# Designing a nanobody against a PadR family regulator

The target, a PadR family transcriptional regulator from Bacillales, possibly one domain of it: MEFVILGLLLLRDLTQYEIKSILERKVSPFYSASLGSIQAALKKLESGGHADRQEVVQGGRRKLVYAISDEGKRHFLDWMKADVPP

The starting nanobody: QVQLQESGGGLVQAGGSLRLSCAASGSISGVLGWTWYRQAPGKQREWVATMVIGLGELYASSVEGRFTLSRDNAKNTVYLQMNSLKPEDTAVYYCNLRTVLGPYWGQGTQVTVSS

The two are predicted to dock like this:
Amino acid sequence: MEFVILGLLLLRDLTQYEIKSILERKVSPFYSASLGSIQAALKKLESGGHADRQEVVQGGRRKLVYAISDEGKRHFLDWMKADVPP
Amino acid sequence: QVQLQESGGGLVQAGGSLRLSCAASGSISGVLGWTWYRQAPGKQREWVATMVIGLGELYASSVEGRFTLSRDNAKNTVYLQMNSLKPEDTAVYYCNLRTVLGPYWGQGTQVTVSS
């Protein structure tokens, strides 16, 4: 889950709801990612310094937007380079 | 389901060129990137090159300047252009596709570079 979210954040900054929507809409009608699992992954990414959370106010609404950090980009690249079993 | 098929391997003399292809069949969604690995007999699999959506291409130092990644989105195919080949490039080359659903591997294609 963490590396999937990092990959999405490479494309643009996202809220947890946008991440959920992308995973459900673009992946498969049978794929389901709970908001709880997304929140847990985002918490791990933030505590590890791989993503930053920002509060953004738009139209009087407060949103929590996540952005990948430079450390997160390196973390994702290391994952892409690592040998993964079939 | 996504299936990967590598092709374009073969026997070539040192200094020669080959173009490897990695064709994906089926519907691809949520692509994160492609990686080429290689494995010579008796050695561990080593990273060769990676194409990452949103960041570009990265190469191992041993192949930088000689190998080039490219992509044809219409054909769901990635290419590894290998120039100035050396006997040390002899290996089975594997393509790996990473998606939001997980990784996919091809079966590999043999590249043999004779002196």

The site combines helical target residues, including Val4, Leu10, Lys26, Val27 and the stretch from Phe76 to Lys81, with a loop running from Ala82 to Pro86. Binder Thr35, Tyr37 and Arg98 hydrogen-bond to the backbone around target Met80, while binder Arg45 forms a salt bridge with target Asp83.

All structures and binding effects here are predictions, plausible but not measured. Numbering is sequential along each chain and follows no antibody scheme. Residues belong to the binder unless marked as the target's. Each trial mutates the current lead, initially the starting nanobody, and is compared with it.

## CDR1 and the base of CDR3

Trial 1 is Gly30Phe + Gly33Lys, at CDR1 glycines that graze target Lys26 and Met80, respectively. The pair is computed to be unfavorable, and no reliable complex emerges. One or both positions may lack room for a large side chain.

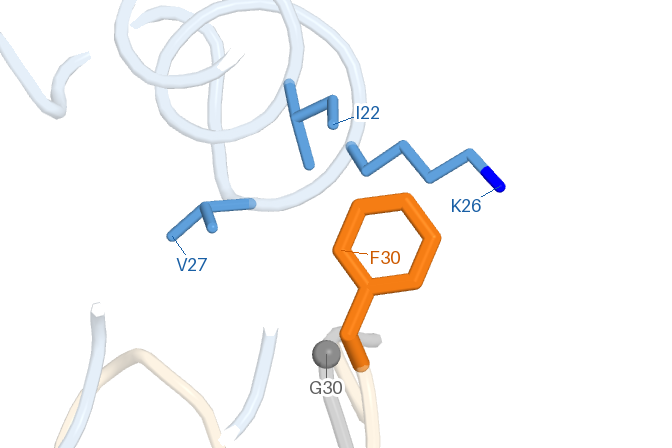
Gly30Phe is overlaid on the lead's pose near target Ile22, Lys26 and Val27, with the old side chain gray, the new one orange and the target blue. Each close-up shows one of several predicted models, with close polar atoms joined by dashes; the description keeps to bonds found in a majority of the models.

Trial 2, Pro103Ile, replaces a CDR3 proline in faint contact with target Val84. A large predicted gain makes this the current lead. Isoleucine packs against target Trp79 and Val84, and covering these nonpolar groups probably outweighs the loss of Ser29's hydrogen bond to target Lys26.

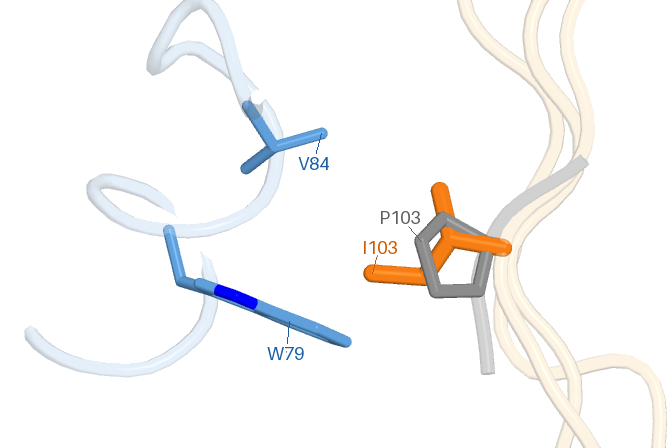
Pro103Ile is shown with target Trp79 and Val84.

Trial 3 exchanges that isoleucine, with its two contacts, for an aromatic residue: Ile103Tyr. The result is a predicted loss. Tyrosine keeps target Val84 and hydrogen-bonds to the backbone of target Pro85, but leaves target Trp79, suggesting that the tryptophan contact is worth more than the added bond.

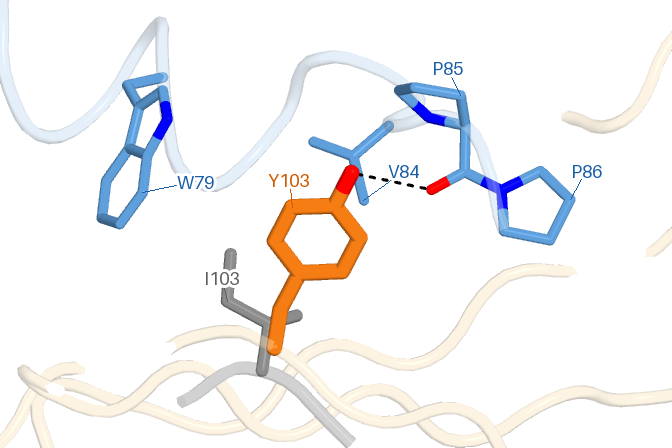
Ile103Tyr is shown with target Trp79, Val84, Pro85 and Pro86.

## CDR1 and the neighboring loops

Trial 4 combines Leu32Arg + Thr50Lys + Leu101Ile. Leu32 rests on target Val4 and Trp79, Thr50 on target Met80, and Leu101 on target Val27. The predicted loss is large, with no dependable pose. Placing two positive charges against nonpolar surface is a likely cause, though no mutation is isolated.

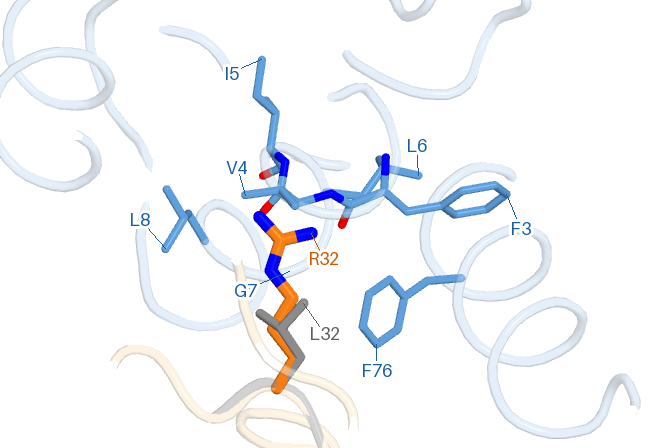
Leu32Arg is overlaid on the lead's pose near target Val4, Gly7, Leu8 and Phe76.

In trial 5, Ser29Leu alters a residue that now only brushes target Lys26. The computed effect is neutral, and the lead stays. Leucine reaches target Val27, but this contact may be too peripheral to matter.

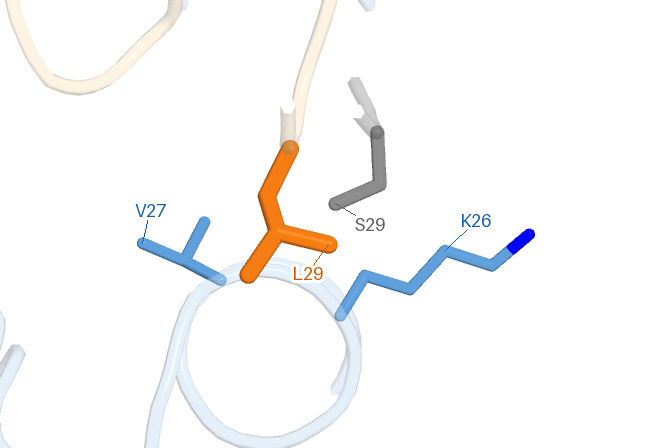
Ser29Leu is shown with target Lys26 and Val27.

Trial 6 makes Gly33Thr alone, beside target Met80. It is computed to be strongly unfavorable, leaving the binder's placement uncertain. Even a modest side chain may crowd the target here, or the loop may need a backbone shape that glycine adopts most easily.

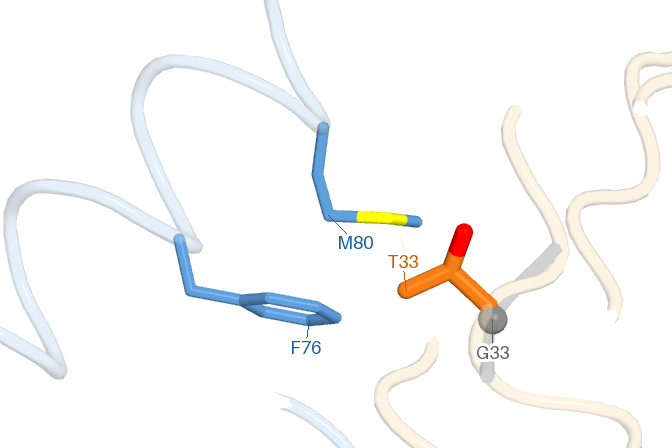
Gly33Thr is overlaid on the lead's pose near target Phe76 and Met80.

Trial 7, Ser29Asp + Gly33Tyr, changes the light contacts with target Lys26 and Met80 together. A large predicted loss follows, without a credible pose. Given trial 6, removing the glycine could suffice to explain it, so little can be concluded about the aspartate.

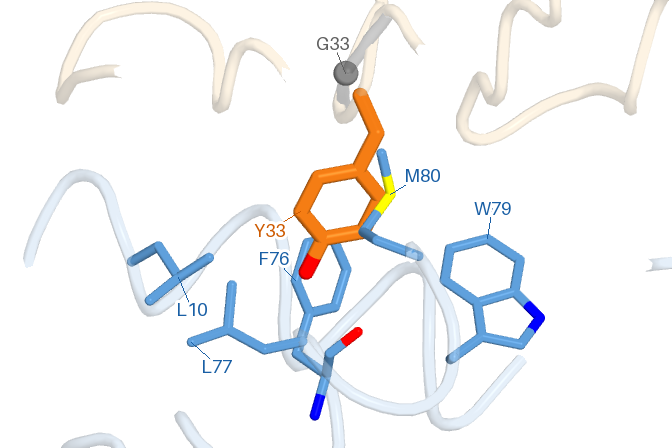
Gly33Tyr is overlaid on the lead's pose near target Phe76, Trp79 and Met80.

## CDR2, CDR3 and the interface rim

Trial 8 is Leu58Phe + Thr99Asp. Leu58 in CDR2 packs against target Leu77, whereas Thr99 in CDR3 has no stable partner. The pair is computed to be favorable and enters the current lead. Phe58 retains target Leu77, and Asp99 remains out of steady contact. Elsewhere in CDR2, Leu55 gains target Lys73, Val52 and Leu55 release target Leu77, and Ile53 releases target Leu11. The broader ring may cover the leucine better, but an indirect effect of Asp99 is also possible.

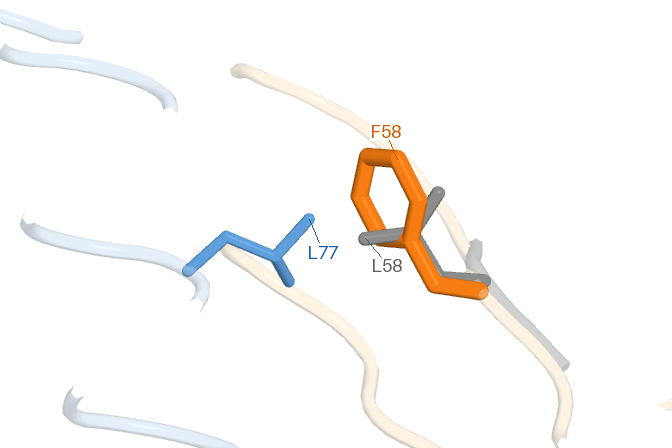
Leu58Phe is shown with target Leu77.

Trial 9 pairs Gly33Ser + Ile103Val, at the residues facing target Met80 and target Trp79 and Val84, respectively. This is computed to be strongly unfavorable, and no convincing complex forms. The result fits a need for glycine at 33, although shortening residue 103 may contribute.

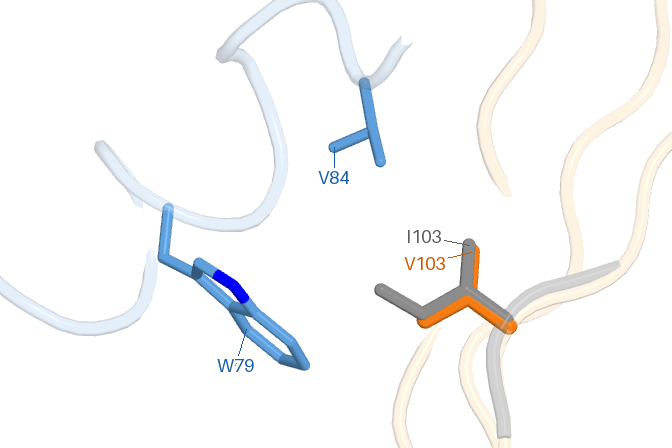
Ile103Val is overlaid on the lead's pose near target Trp79 and Val84.

Trial 10 introduces Ser29Glu + Arg98Val + Leu101Glu. Ser29 skims target Lys26 and Val27, Leu101 packs against target Val27 and Tyr31, and Arg98 hydrogen-bonds to the backbone of target Trp79, Met80 and Ala82. The predicted loss is large and the pose unresolved. Valine cannot supply arginine's side-chain hydrogen bonds, and the glutamates may suit their partly nonpolar surroundings poorly.

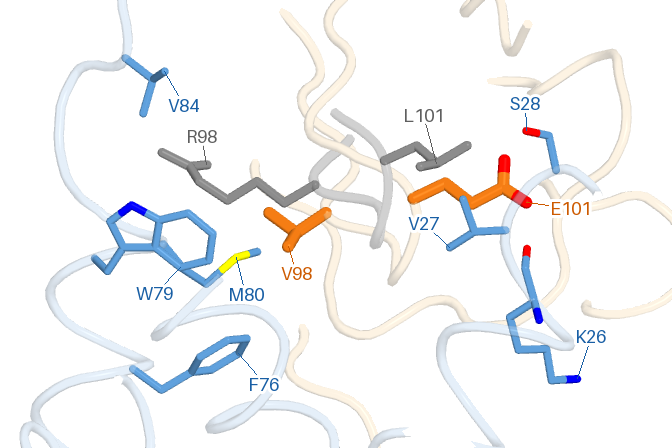
Arg98Val and Leu101Glu are shown with target Lys26, Val27, Trp79, Met80 and Val84.

Trial 11, Val31Ile, enlarges a CDR1 residue with no lasting target contact. Predicted binding is essentially unchanged, and the mutation is set aside. Isoleucine finds no partner either, which probably explains the indifference.

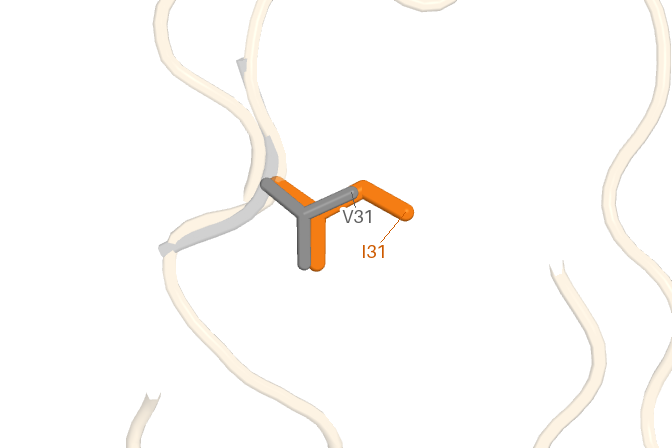
Val31Ile is shown with no target residue close enough to draw.

Trial 12 makes Phe58Tyr + Ile103Pro, changing the residue on target Leu77 and the one spanning target Trp79 and Val84. The outcome is a predicted loss. Tyrosine preserves its contact, but proline reaches only target Val84. This reverses trial 2, making the missing tryptophan contact the likelier cause.

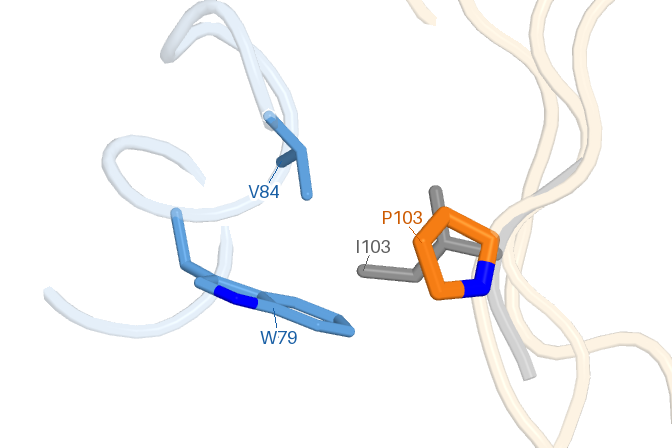
Ile103Pro is shown with target Trp79 and Val84.

## The loops facing the target's helices

Trial 13, Leu32Ala, trims a side chain lodged against target Val4, Gly7 and Trp79. It is computed to be strongly unfavorable. Alanine touches target Phe76 instead, and although CDR2 gains some packing, Thr35 loses its hydrogen bond to target Met80 and Tyr37 loses packing on target Ala82 and Asp83. Leucine's bulk seems to help seat the whole binder.

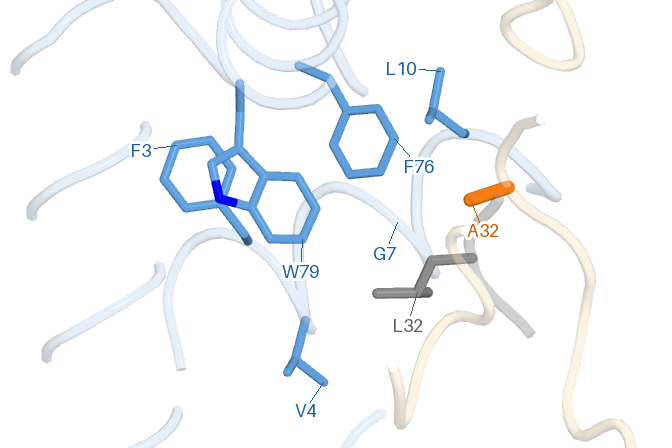
Leu32Ala is shown with target Val4, Gly7, Phe76 and Trp79.

Trial 14 combines Val31Ile + Val100Leu + Leu101Gly. Val31 has no steady contact, Val100 touches target Val4 and Val27, and Leu101 touches target Val27 and Tyr31. A predicted gain carries all three into the current lead. Leu100 reaches target Leu8 and Lys26, Gly101 only grazes target Val27, and Leu32 gives up target Val4 and Trp79. Since Val31Ile was neutral alone, the CDR3 pair probably matters more, perhaps because glycine lets the longer leucine settle against the helices.

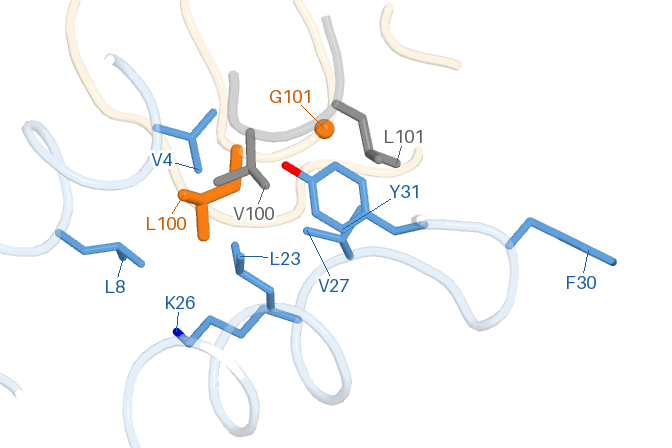
Val100Leu and Leu101Gly are shown with target Val4, Leu8, Lys26, Val27 and Tyr31.

Trial 15 is Gly54Asn + Arg98Glu + Leu100Val. Gly54 lies lightly against target Leu10 and Leu11, Arg98 bonds to the backbone around target Met80, and Leu100 contacts target Leu8 and Lys26. The predicted loss is large, with no trustworthy pose. Arg98Glu is the chief suspect: backbone carbonyls at a helix end suit a positive hydrogen-bond donor and tend to repel a carboxylate.

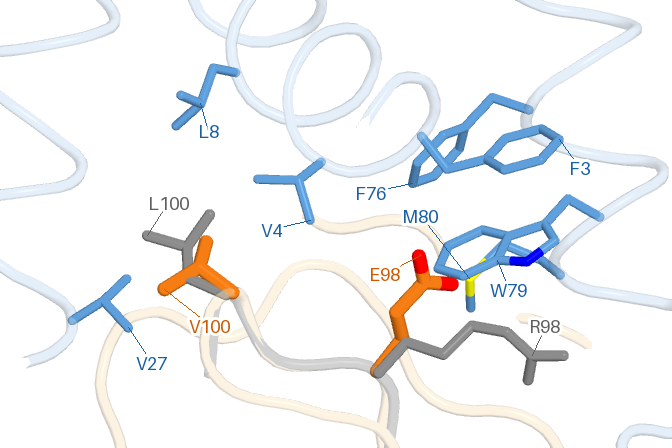
Arg98Glu and Leu100Val are overlaid on the lead's pose near target Leu8, Val27, Trp79 and Met80.

In trial 16, Ser29Gly + Thr35Arg replaces residues that hydrogen-bond to the backbone of target Lys26 and Met80, respectively, with Ser29 also touching target Val27. The pair is computed to be strongly unfavorable, and docking becomes uncertain. Because Ser29 tolerated leucine earlier, crowding by the long arginine is the more plausible explanation.

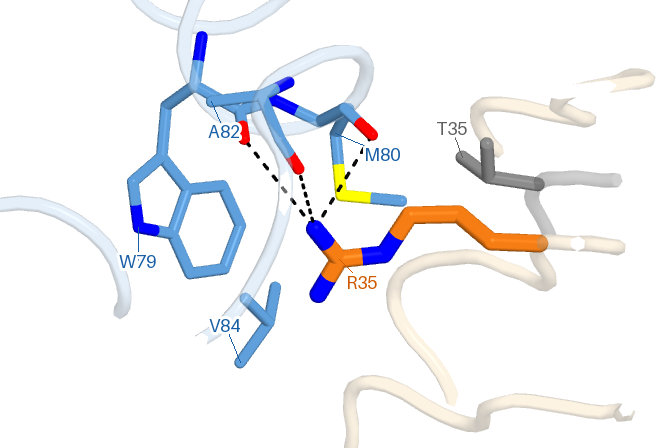
Thr35Arg is shown with target Trp79, Met80, Ala82 and Val84.

Trial 17 makes Gly54Asn alone, next to target Leu10 and Leu11. The computed effect is neutral, so the lead stays. Asparagine hydrogen-bonds to the backbone of target Leu10, and Ile53 regains target Leu11, yet these contacts bring no evident benefit. This tolerance points to the CDR3 mutations as the source of trial 15's predicted loss.

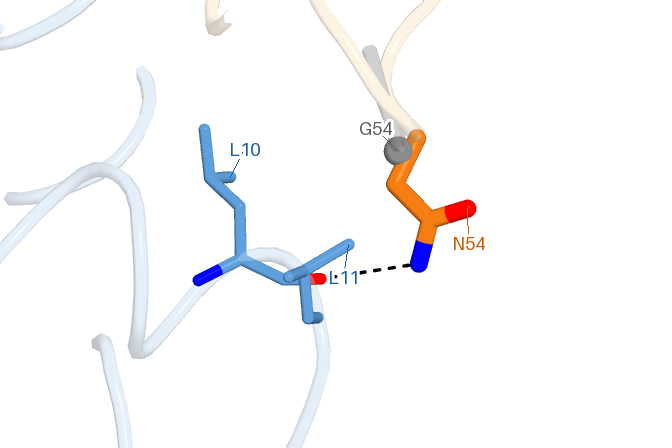
Gly54Asn is shown with target Leu10 and Leu11.

## The assembled interface

The best design comes from trial 14 and carries Val31Ile + Leu58Phe + Thr99Asp + Val100Leu + Leu101Gly + Pro103Ile. Its interface is confidently modelled, with a large predicted gain over the start.

Its sequence: QVQLQESGGGLVQAGGSLRLSCAASGSISGILGWTWYRQAPGKQREWVATMVIGLGEFYASSVEGRFTLSRDNAKNTVYLQMNSLKPEDTAVYYCNLRDLGGIYWGQGTQVTVSS

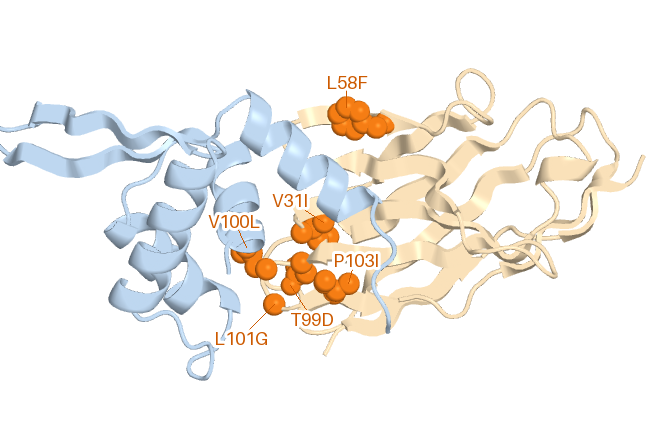
The final complex shows the target in pale blue, the binder in pale orange and the side chains that differ from the start as orange spheres.

## What this target wants

The predictions favor polar contacts to the target's backbone, surrounded by fitted nonpolar side chains. Thr35, Tyr37 and Arg98 hydrogen-bond around target Met80, Arg45 pairs with target Asp83, and Trp105 holds target Val84 and Pro86. These are best retained, though none was mutated alone.

The clearest computed preferences are glycine at 33, leucine's bulk at 32, and isoleucine at 103 to reach target Trp79. Phe58 on target Leu77 and Leu100 on target Leu8 are favored within their combinations, alongside Asp99 and Gly101, respectively. Positions 29, 31 and 54 each accept a substitution with little predicted effect.

The predictions argue against adding a side chain at 33, shrinking Leu32, or putting proline or tyrosine at 103. Less directly, they discourage replacing Arg98 or placing long, charged residues at 32, 35 and 50. An extra contact or hydrogen bond does not by itself ensure a predicted gain.